Interviewer: This site on a serine protease presents leucine, methionine and proline side chains, greasy groups that offer little hydrogen bonding to orient a partner. How does an 83-residue minibinder get a specific grip there?

The target sequence is: MTPLKSLLAACVLISGCNGMSTAYVKDPVQDQAFLVHAGGPLALLMMASAVQWNDEYAVTVKHLPYVPGAVFQGRGDVQFFRHKAGQRAPMWRQYRPGETLTAVGYNSMYMKSQGQGRALSAMVRLDAKDGGVMYGTHDGPTVQGMSGGPVYAADGTVVGINVAYLEQDDLQKLKRADLPVQEQVSIFMPYAEISREWQRYASQQGTGRPVPAPVGVSVATMH

The starting binder is: MSREERRRRKVKRLARFLRREFPNGTVEPSPDATRITIRYGDLTIIINFKDDDDGNLVGNVIVIDEDGDIIYRGMLPPALLAD

Modelled complex:
């Protein structure tokens, strides 16, 4: 088994397998997730979830290819696409460890699904090459298709988007003292990281804030 | 008609449909009609077919990127296998 699959394969892993729902609860407060398909003929085969970012844009996971209206592929598993809100975008904030989180999205049978758990203090990286994005974790369930959907705090704000999960075998192999060994730990891209990628997009449009200089690294070996 | 004959007919029909929908790609059903492989852009899409516990034909979709990483898993929409 490669370490990459256990730790870094998360770009696809919220997909889990076989499309089984974790749970479905109809709740008007959690009704902001919407279904998104890959573009072109891939729409026949590939779907994810999404949530509105602001009046003109929504977010979903980067691993869904060819999303119609996509404007920016972030570092980490996030992309922004043009989407005129049918409702107002949710309020967003950064999560805090210990708070109750409710993950929402659609399963691969196109049924609204949710999972509830508590935010863990652990943060994880999913791909060494994606700029060091640190993902949040919670101990509630998520299933295939929920990727890109909102993670709600108890106050109804969105604190991130669903990305992946780690199964018990993955957790045992990682040997992280700050992660419980249990059936599943779910992974989400937190608001702070999504917001950072939004700012990178804004900078490309020529109206953004100055990009900080890269943190220096030793150049002794790069000659 | 046997389960194998039904699968072969449904998979052949689906492959013809997908060939029309993926004109810039390739769509290749396996000789035993248990798999369709689609190559589209830098992606490889694999649909694996089996019978569920009730004897209905179902499919699972796996998408693989140019690096060989699985970037998507999902159920084939059942409507694509309907008569």

Designer: We can compare candidates with their parent, the best design at each point. All structures and binding outcomes here are computed, not measured.

Interviewer: After p.Leu76Val, how well does it bind?

Designer: Better, by prediction, so this becomes the parent. Either loop side chain only grazes target Leu45, but binder Ile47 takes over from Phe22 against that leucine, suggesting an indirect benefit.

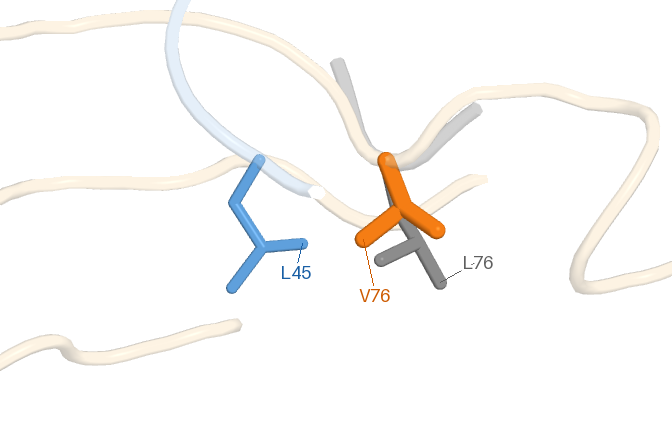
The p.Leu76Val substitution, with the old side chain gray, the new one orange and target Leu45 blue. Throughout, dashed lines are the polar contacts of just the one model drawn; a bond that most other predictions lack is treated as absent in the text.

Interviewer: Would p.Arg73Trp bind less well than the parent?

Designer: Yes, far less well in the model. The strand arginine brushes target Gln144, whereas tryptophan presses against both Gln144 and Val12. The binder shifts, perhaps to accommodate the ring.

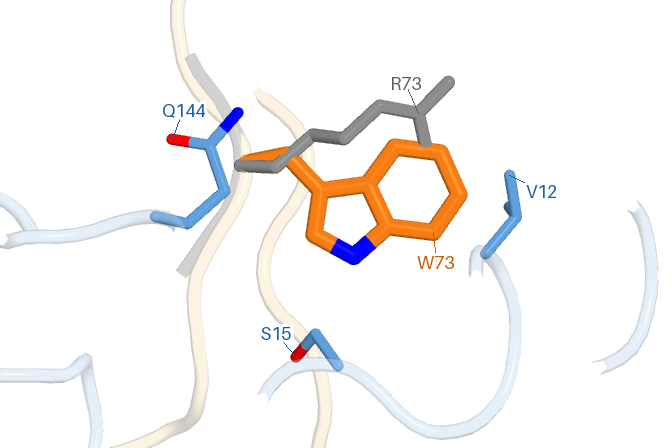
The p.Arg73Trp substitution near target Val12 and Gln144, with the old binder laid onto the new pose.

Interviewer: Does p.Tyr72Leu leave binding unchanged?

Designer: No, predicted binding falls sharply. This strand tyrosine lies against target Met46 and hydrogen-bonds to the backbone of target Leu45 and Met47. Leucine lacks its ring and hydroxyl, and no reliable pose emerges.

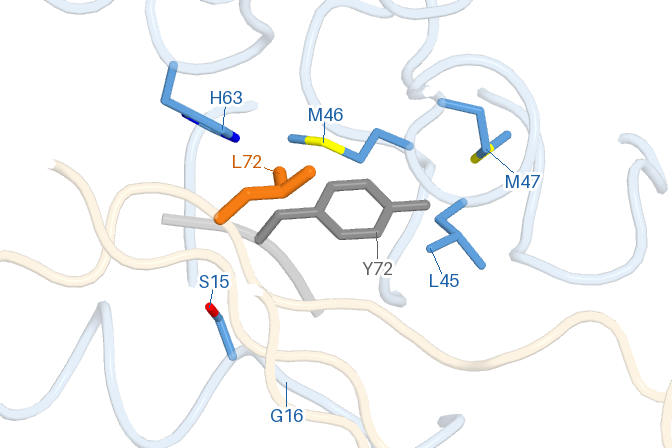
The p.Tyr72Leu substitution near target Leu45, Met46 and Met47.

Interviewer: How do you rate p.Phe17Pro + p.Ile38Val?

Designer: It hurts predicted binding badly. Helix position 17 loses target Leu44, strand position 38 loses a faint contact with target Leu45, and the binder moves. Proline may disrupt the helix, though neither substitution is tested alone.

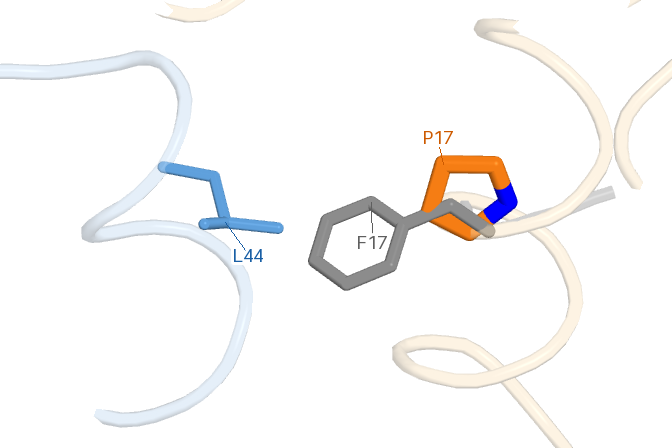
The p.Phe17Pro substitution beside target Leu44.

Interviewer: How well does it bind after p.Tyr72Thr?

Designer: Probably far less well, with no dependable pose predicted. Threonine has a hydroxyl, but is presumably too short to replace tyrosine against target Met46 and the neighbouring backbone.

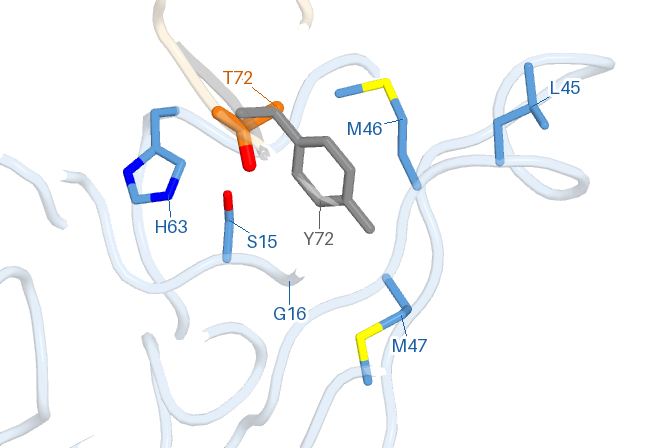
The p.Tyr72Thr variant laid onto the parent's pose, near target Leu45, Met46 and Met47.

Interviewer: Would p.Val63Leu + p.Pro78Ile weaken binding?

Designer: Yes, that is the prediction. Strand position 63 keeps target Met46 and adds Pro65, but loop position 78 lets go of target Met109 and the pose changes. Either the added bulk or the lost proline could be responsible.

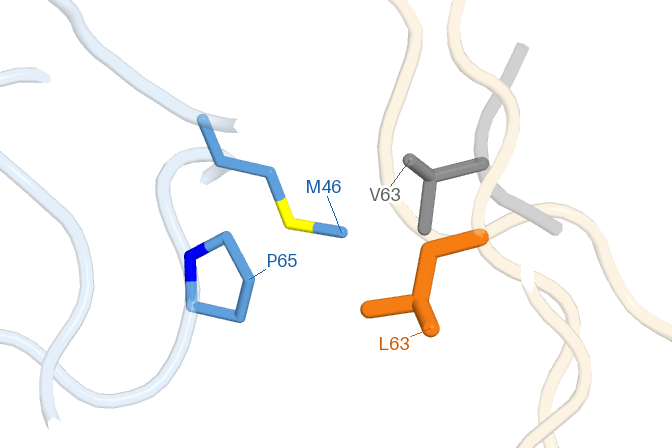
The p.Val63Leu substitution beside target Met46 and Pro65.

Interviewer: Is binding unchanged by p.Val63Glu?

Designer: No, modelled binding goes down. Glutamate still meets target Met46, but places a charge against a nonpolar side chain, where shedding water is likely to be costly.

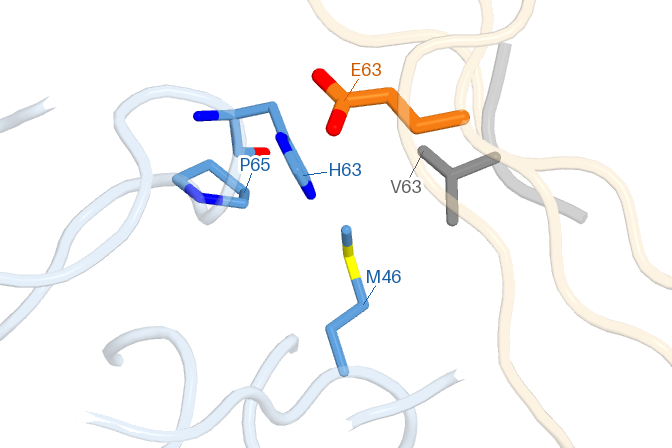
The p.Val63Glu substitution near target Met46, His63 and Pro65.

Interviewer: Does p.Phe22Val help, hurt or do neither?

Designer: It hurts greatly in the prediction. The loop phenylalanine covers target Pro41 and Leu42, while valine scarcely reaches Pro41. The binder repositions, suggesting that the large ring helps seat it on this target helix.

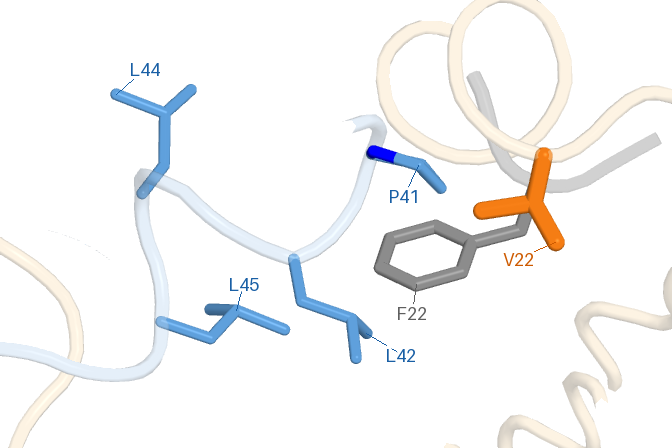
The p.Phe22Val substitution near target Pro41 and Leu42.

Interviewer: How does binding fare after p.Val63Phe?

Designer: It is expected to be far weaker. Valine rests on target Met46; phenylalanine also reaches target Leu42 and Leu45, but the binder shifts. Every replacement tried here is larger than valine, so space may be limited.

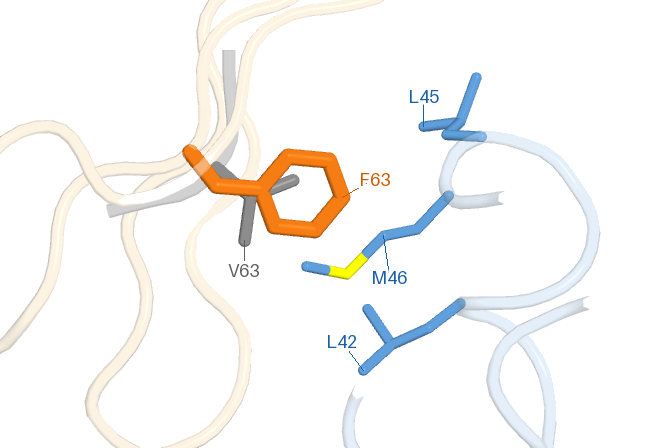
The p.Val63Phe substitution among target Leu42, Leu45 and Met46.

Interviewer: Would the p.Ile47Ser candidate bind less well?

Designer: No, about as well by prediction, and the parent stays. Serine gives up this strand's contact with target Leu45, but binder Val61 picks one up, possibly compensating.

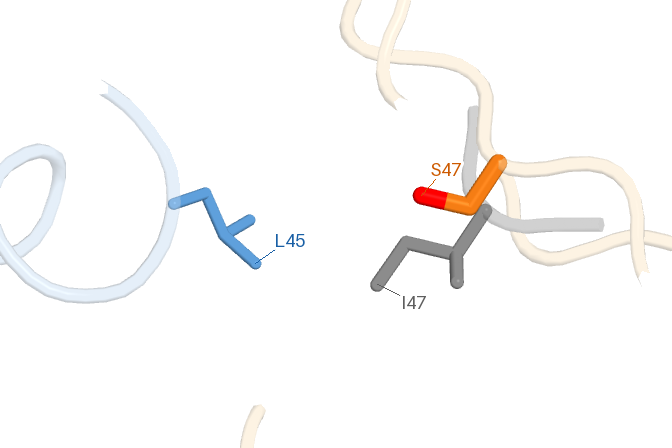
The p.Ile47Ser substitution near target Leu45.

Interviewer: Does p.Val61Tyr leave binding where it is?

Designer: No, computed binding drops. The strand valine skims target Leu45, while tyrosine leans on it and hydrogen-bonds to its backbone. Binder Ile47 loses its contact and Tyr72 its hydrogen bond with that residue, so the newcomer may be crowding its neighbours.

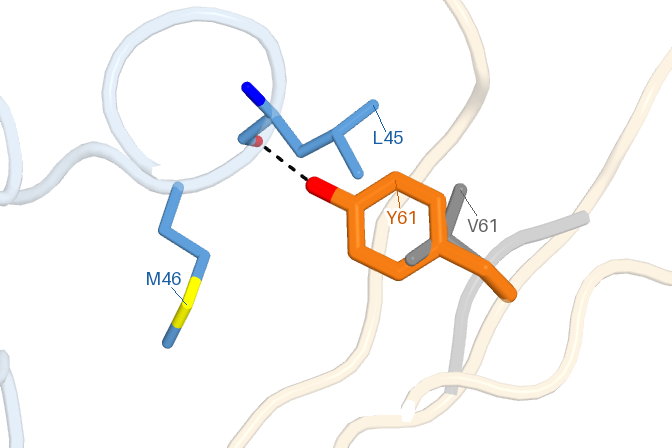
The p.Val61Tyr substitution near target Leu45 and Met46, with the old binder laid onto the new pose.

Interviewer: How would you rate p.Ile70Val?

Designer: Neutral in the model, and it is not kept. Neither loop side chain makes lasting contact with the target.

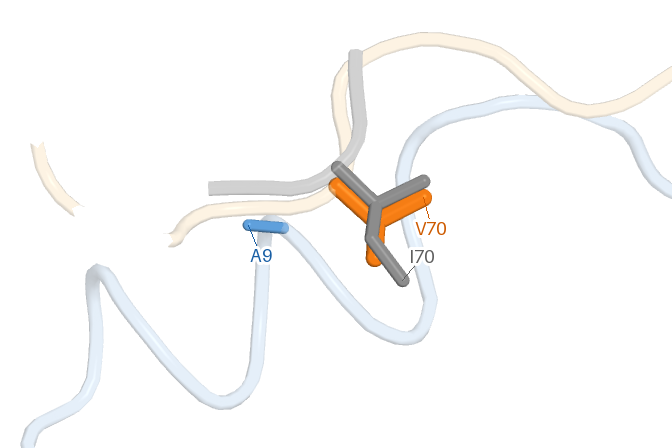
The p.Ile70Val substitution with target Ala9.

Interviewer: After p.Leu18Ile + p.Ile47Thr, how well does it bind?

Designer: Probably far less well, as no trustworthy pose is predicted. In the parent, Leu18 grazes target Leu44 and Ile47 meets target Leu45. Since position 47 tolerates serine, I suspect the beta-branched isoleucine sits poorly in the helix, but the pair cannot establish that.

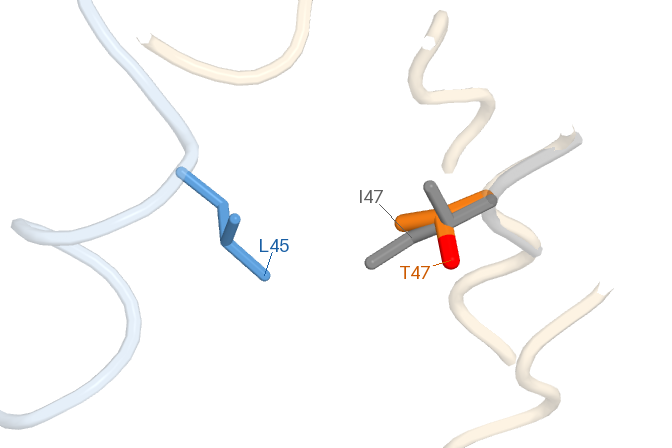
The p.Ile47Thr substitution near target Leu45, with the variant laid onto the parent's pose.

Interviewer: Would p.Glu21Pro + p.Ile45Val bind less well than the parent?

Designer: No, it is predicted to bind better, and becomes the new parent. Loop position 21 trades target Leu44 for Pro41, while strand position 45 still only brushes target Leu42 and Leu45. In the shifted pose, binder Tyr40, Leu43 and Asp69 gain target Tyr66, Pro65 and Lys5, respectively. Binder Tyr72 loses its hydrogen bond to target Leu45, so that bond appears dispensable. Proline may stiffen the loop usefully, but the credit belongs to the pair.

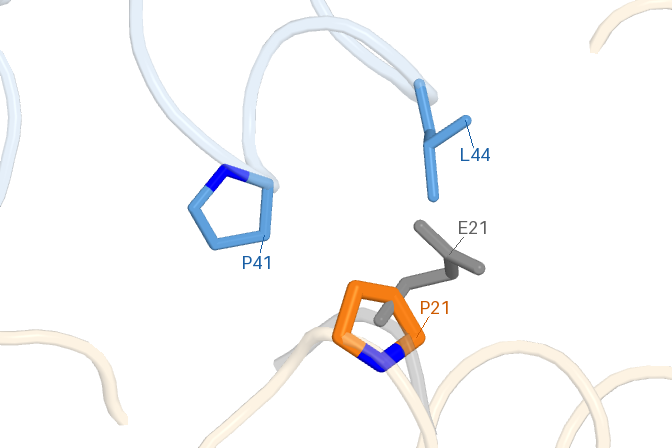
The p.Glu21Pro substitution near target Pro41 and Leu44, with the old binder laid onto the new pose.

Interviewer: Does p.Arg3Glu leave binding unchanged?

Designer: Yes, essentially, in the prediction, so the parent stays. Neither helix residue holds on to the target. Binder Asp69 loses a salt bridge with target Lys5, at no evident cost.

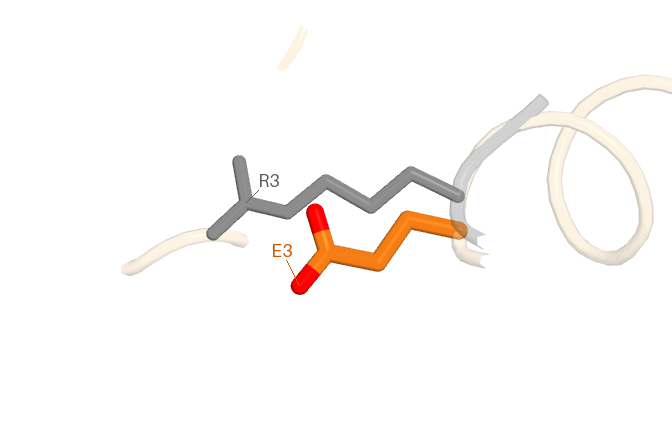
The p.Arg3Glu substitution, with no target residue close enough to draw.

Interviewer: Is p.Leu18Glu + p.Ile71Val helpful, harmful or neutral?

Designer: Very harmful to predicted binding, leaving no convincing pose. The parent's Leu18 now rests against target Leu44, while its strand residue Ile71 only skims target His63. A charge at that greasy leucine contact is a plausible cause, though it is not isolated.

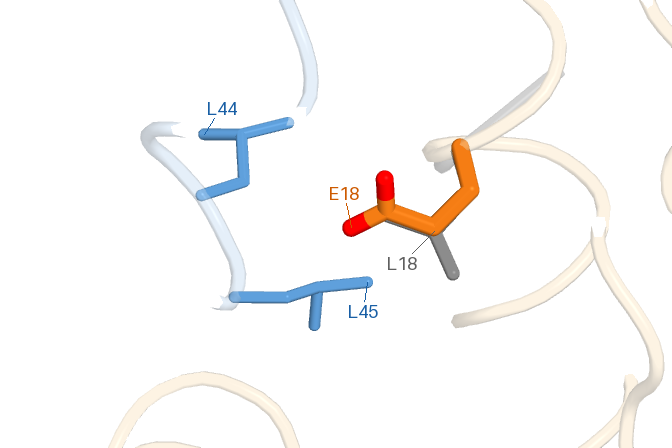
The p.Leu18Glu substitution near target Leu44 and Leu45, with the variant laid onto the parent's pose.

Interviewer: How well does it bind after p.Leu43Ile?

Designer: Less well, the model suggests. This strand position exchanges target Pro65 for Leu42 and Tyr66, while binder Tyr40 loses target Tyr66 and binder Asp69 loses target Lys5. Moving the side chain's branch seems to disturb the surrounding fit.

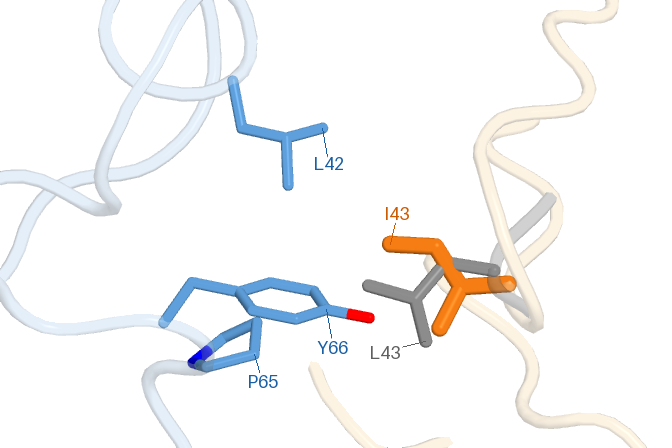
The p.Leu43Ile substitution near target Leu42, Pro65 and Tyr66.

Interviewer: Which design comes out best overall?

Designer: The one carrying p.Glu21Pro + p.Ile45Val + p.Leu76Val. It is predicted to bind far better than the start, with a confidently modelled interface.

Its sequence is: MSREERRRRKVKRLARFLRRPFPNGTVEPSPDATRITIRYGDLTVIINFKDDDDGNLVGNVIVIDEDGDIIYRGMVPPALLAD

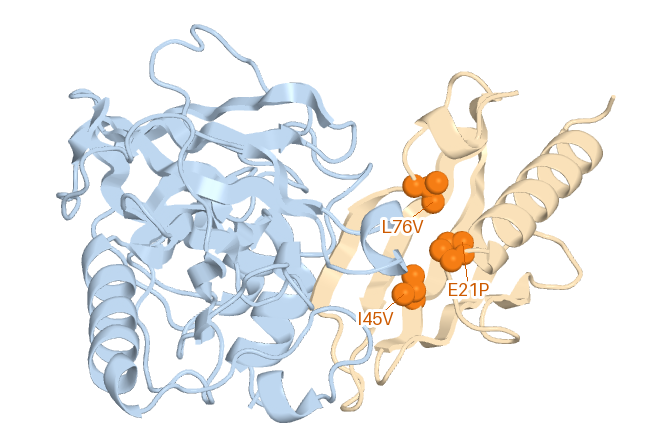
The final complex, with the target pale blue, the binder pale orange and side chains that differ from the start as orange spheres.

Interviewer: So what does this target want from a binder?

Designer: The predictions favor a closely fitted nonpolar face. The clearest needs are two binder aromatics: Tyr72, against target Met46 and hydrogen-bonded to the Met47 backbone, and Phe22, over target Pro41 and Leu42. They also favor compact Val63 against target Met46, Leu43 over isoleucine against target Pro65, and flexible Arg73 over tryptophan beside target Val12 and Leu13. Binder Phe17 and Leu18 cover target Leu44, and binder Pro78 meets target Met109, although their importance is inferred only from paired substitutions.

On the binder, the predictions support keeping Val76, and Pro21 together with Val45, while positions 3, 47 and 70 tolerate the single substitutions tried. They argue against shrinking the aromatic anchors, putting charge into the greasy contacts, or adding bulk at positions 61, 63 and 73, where a larger side chain can touch more of the target and still lower predicted binding.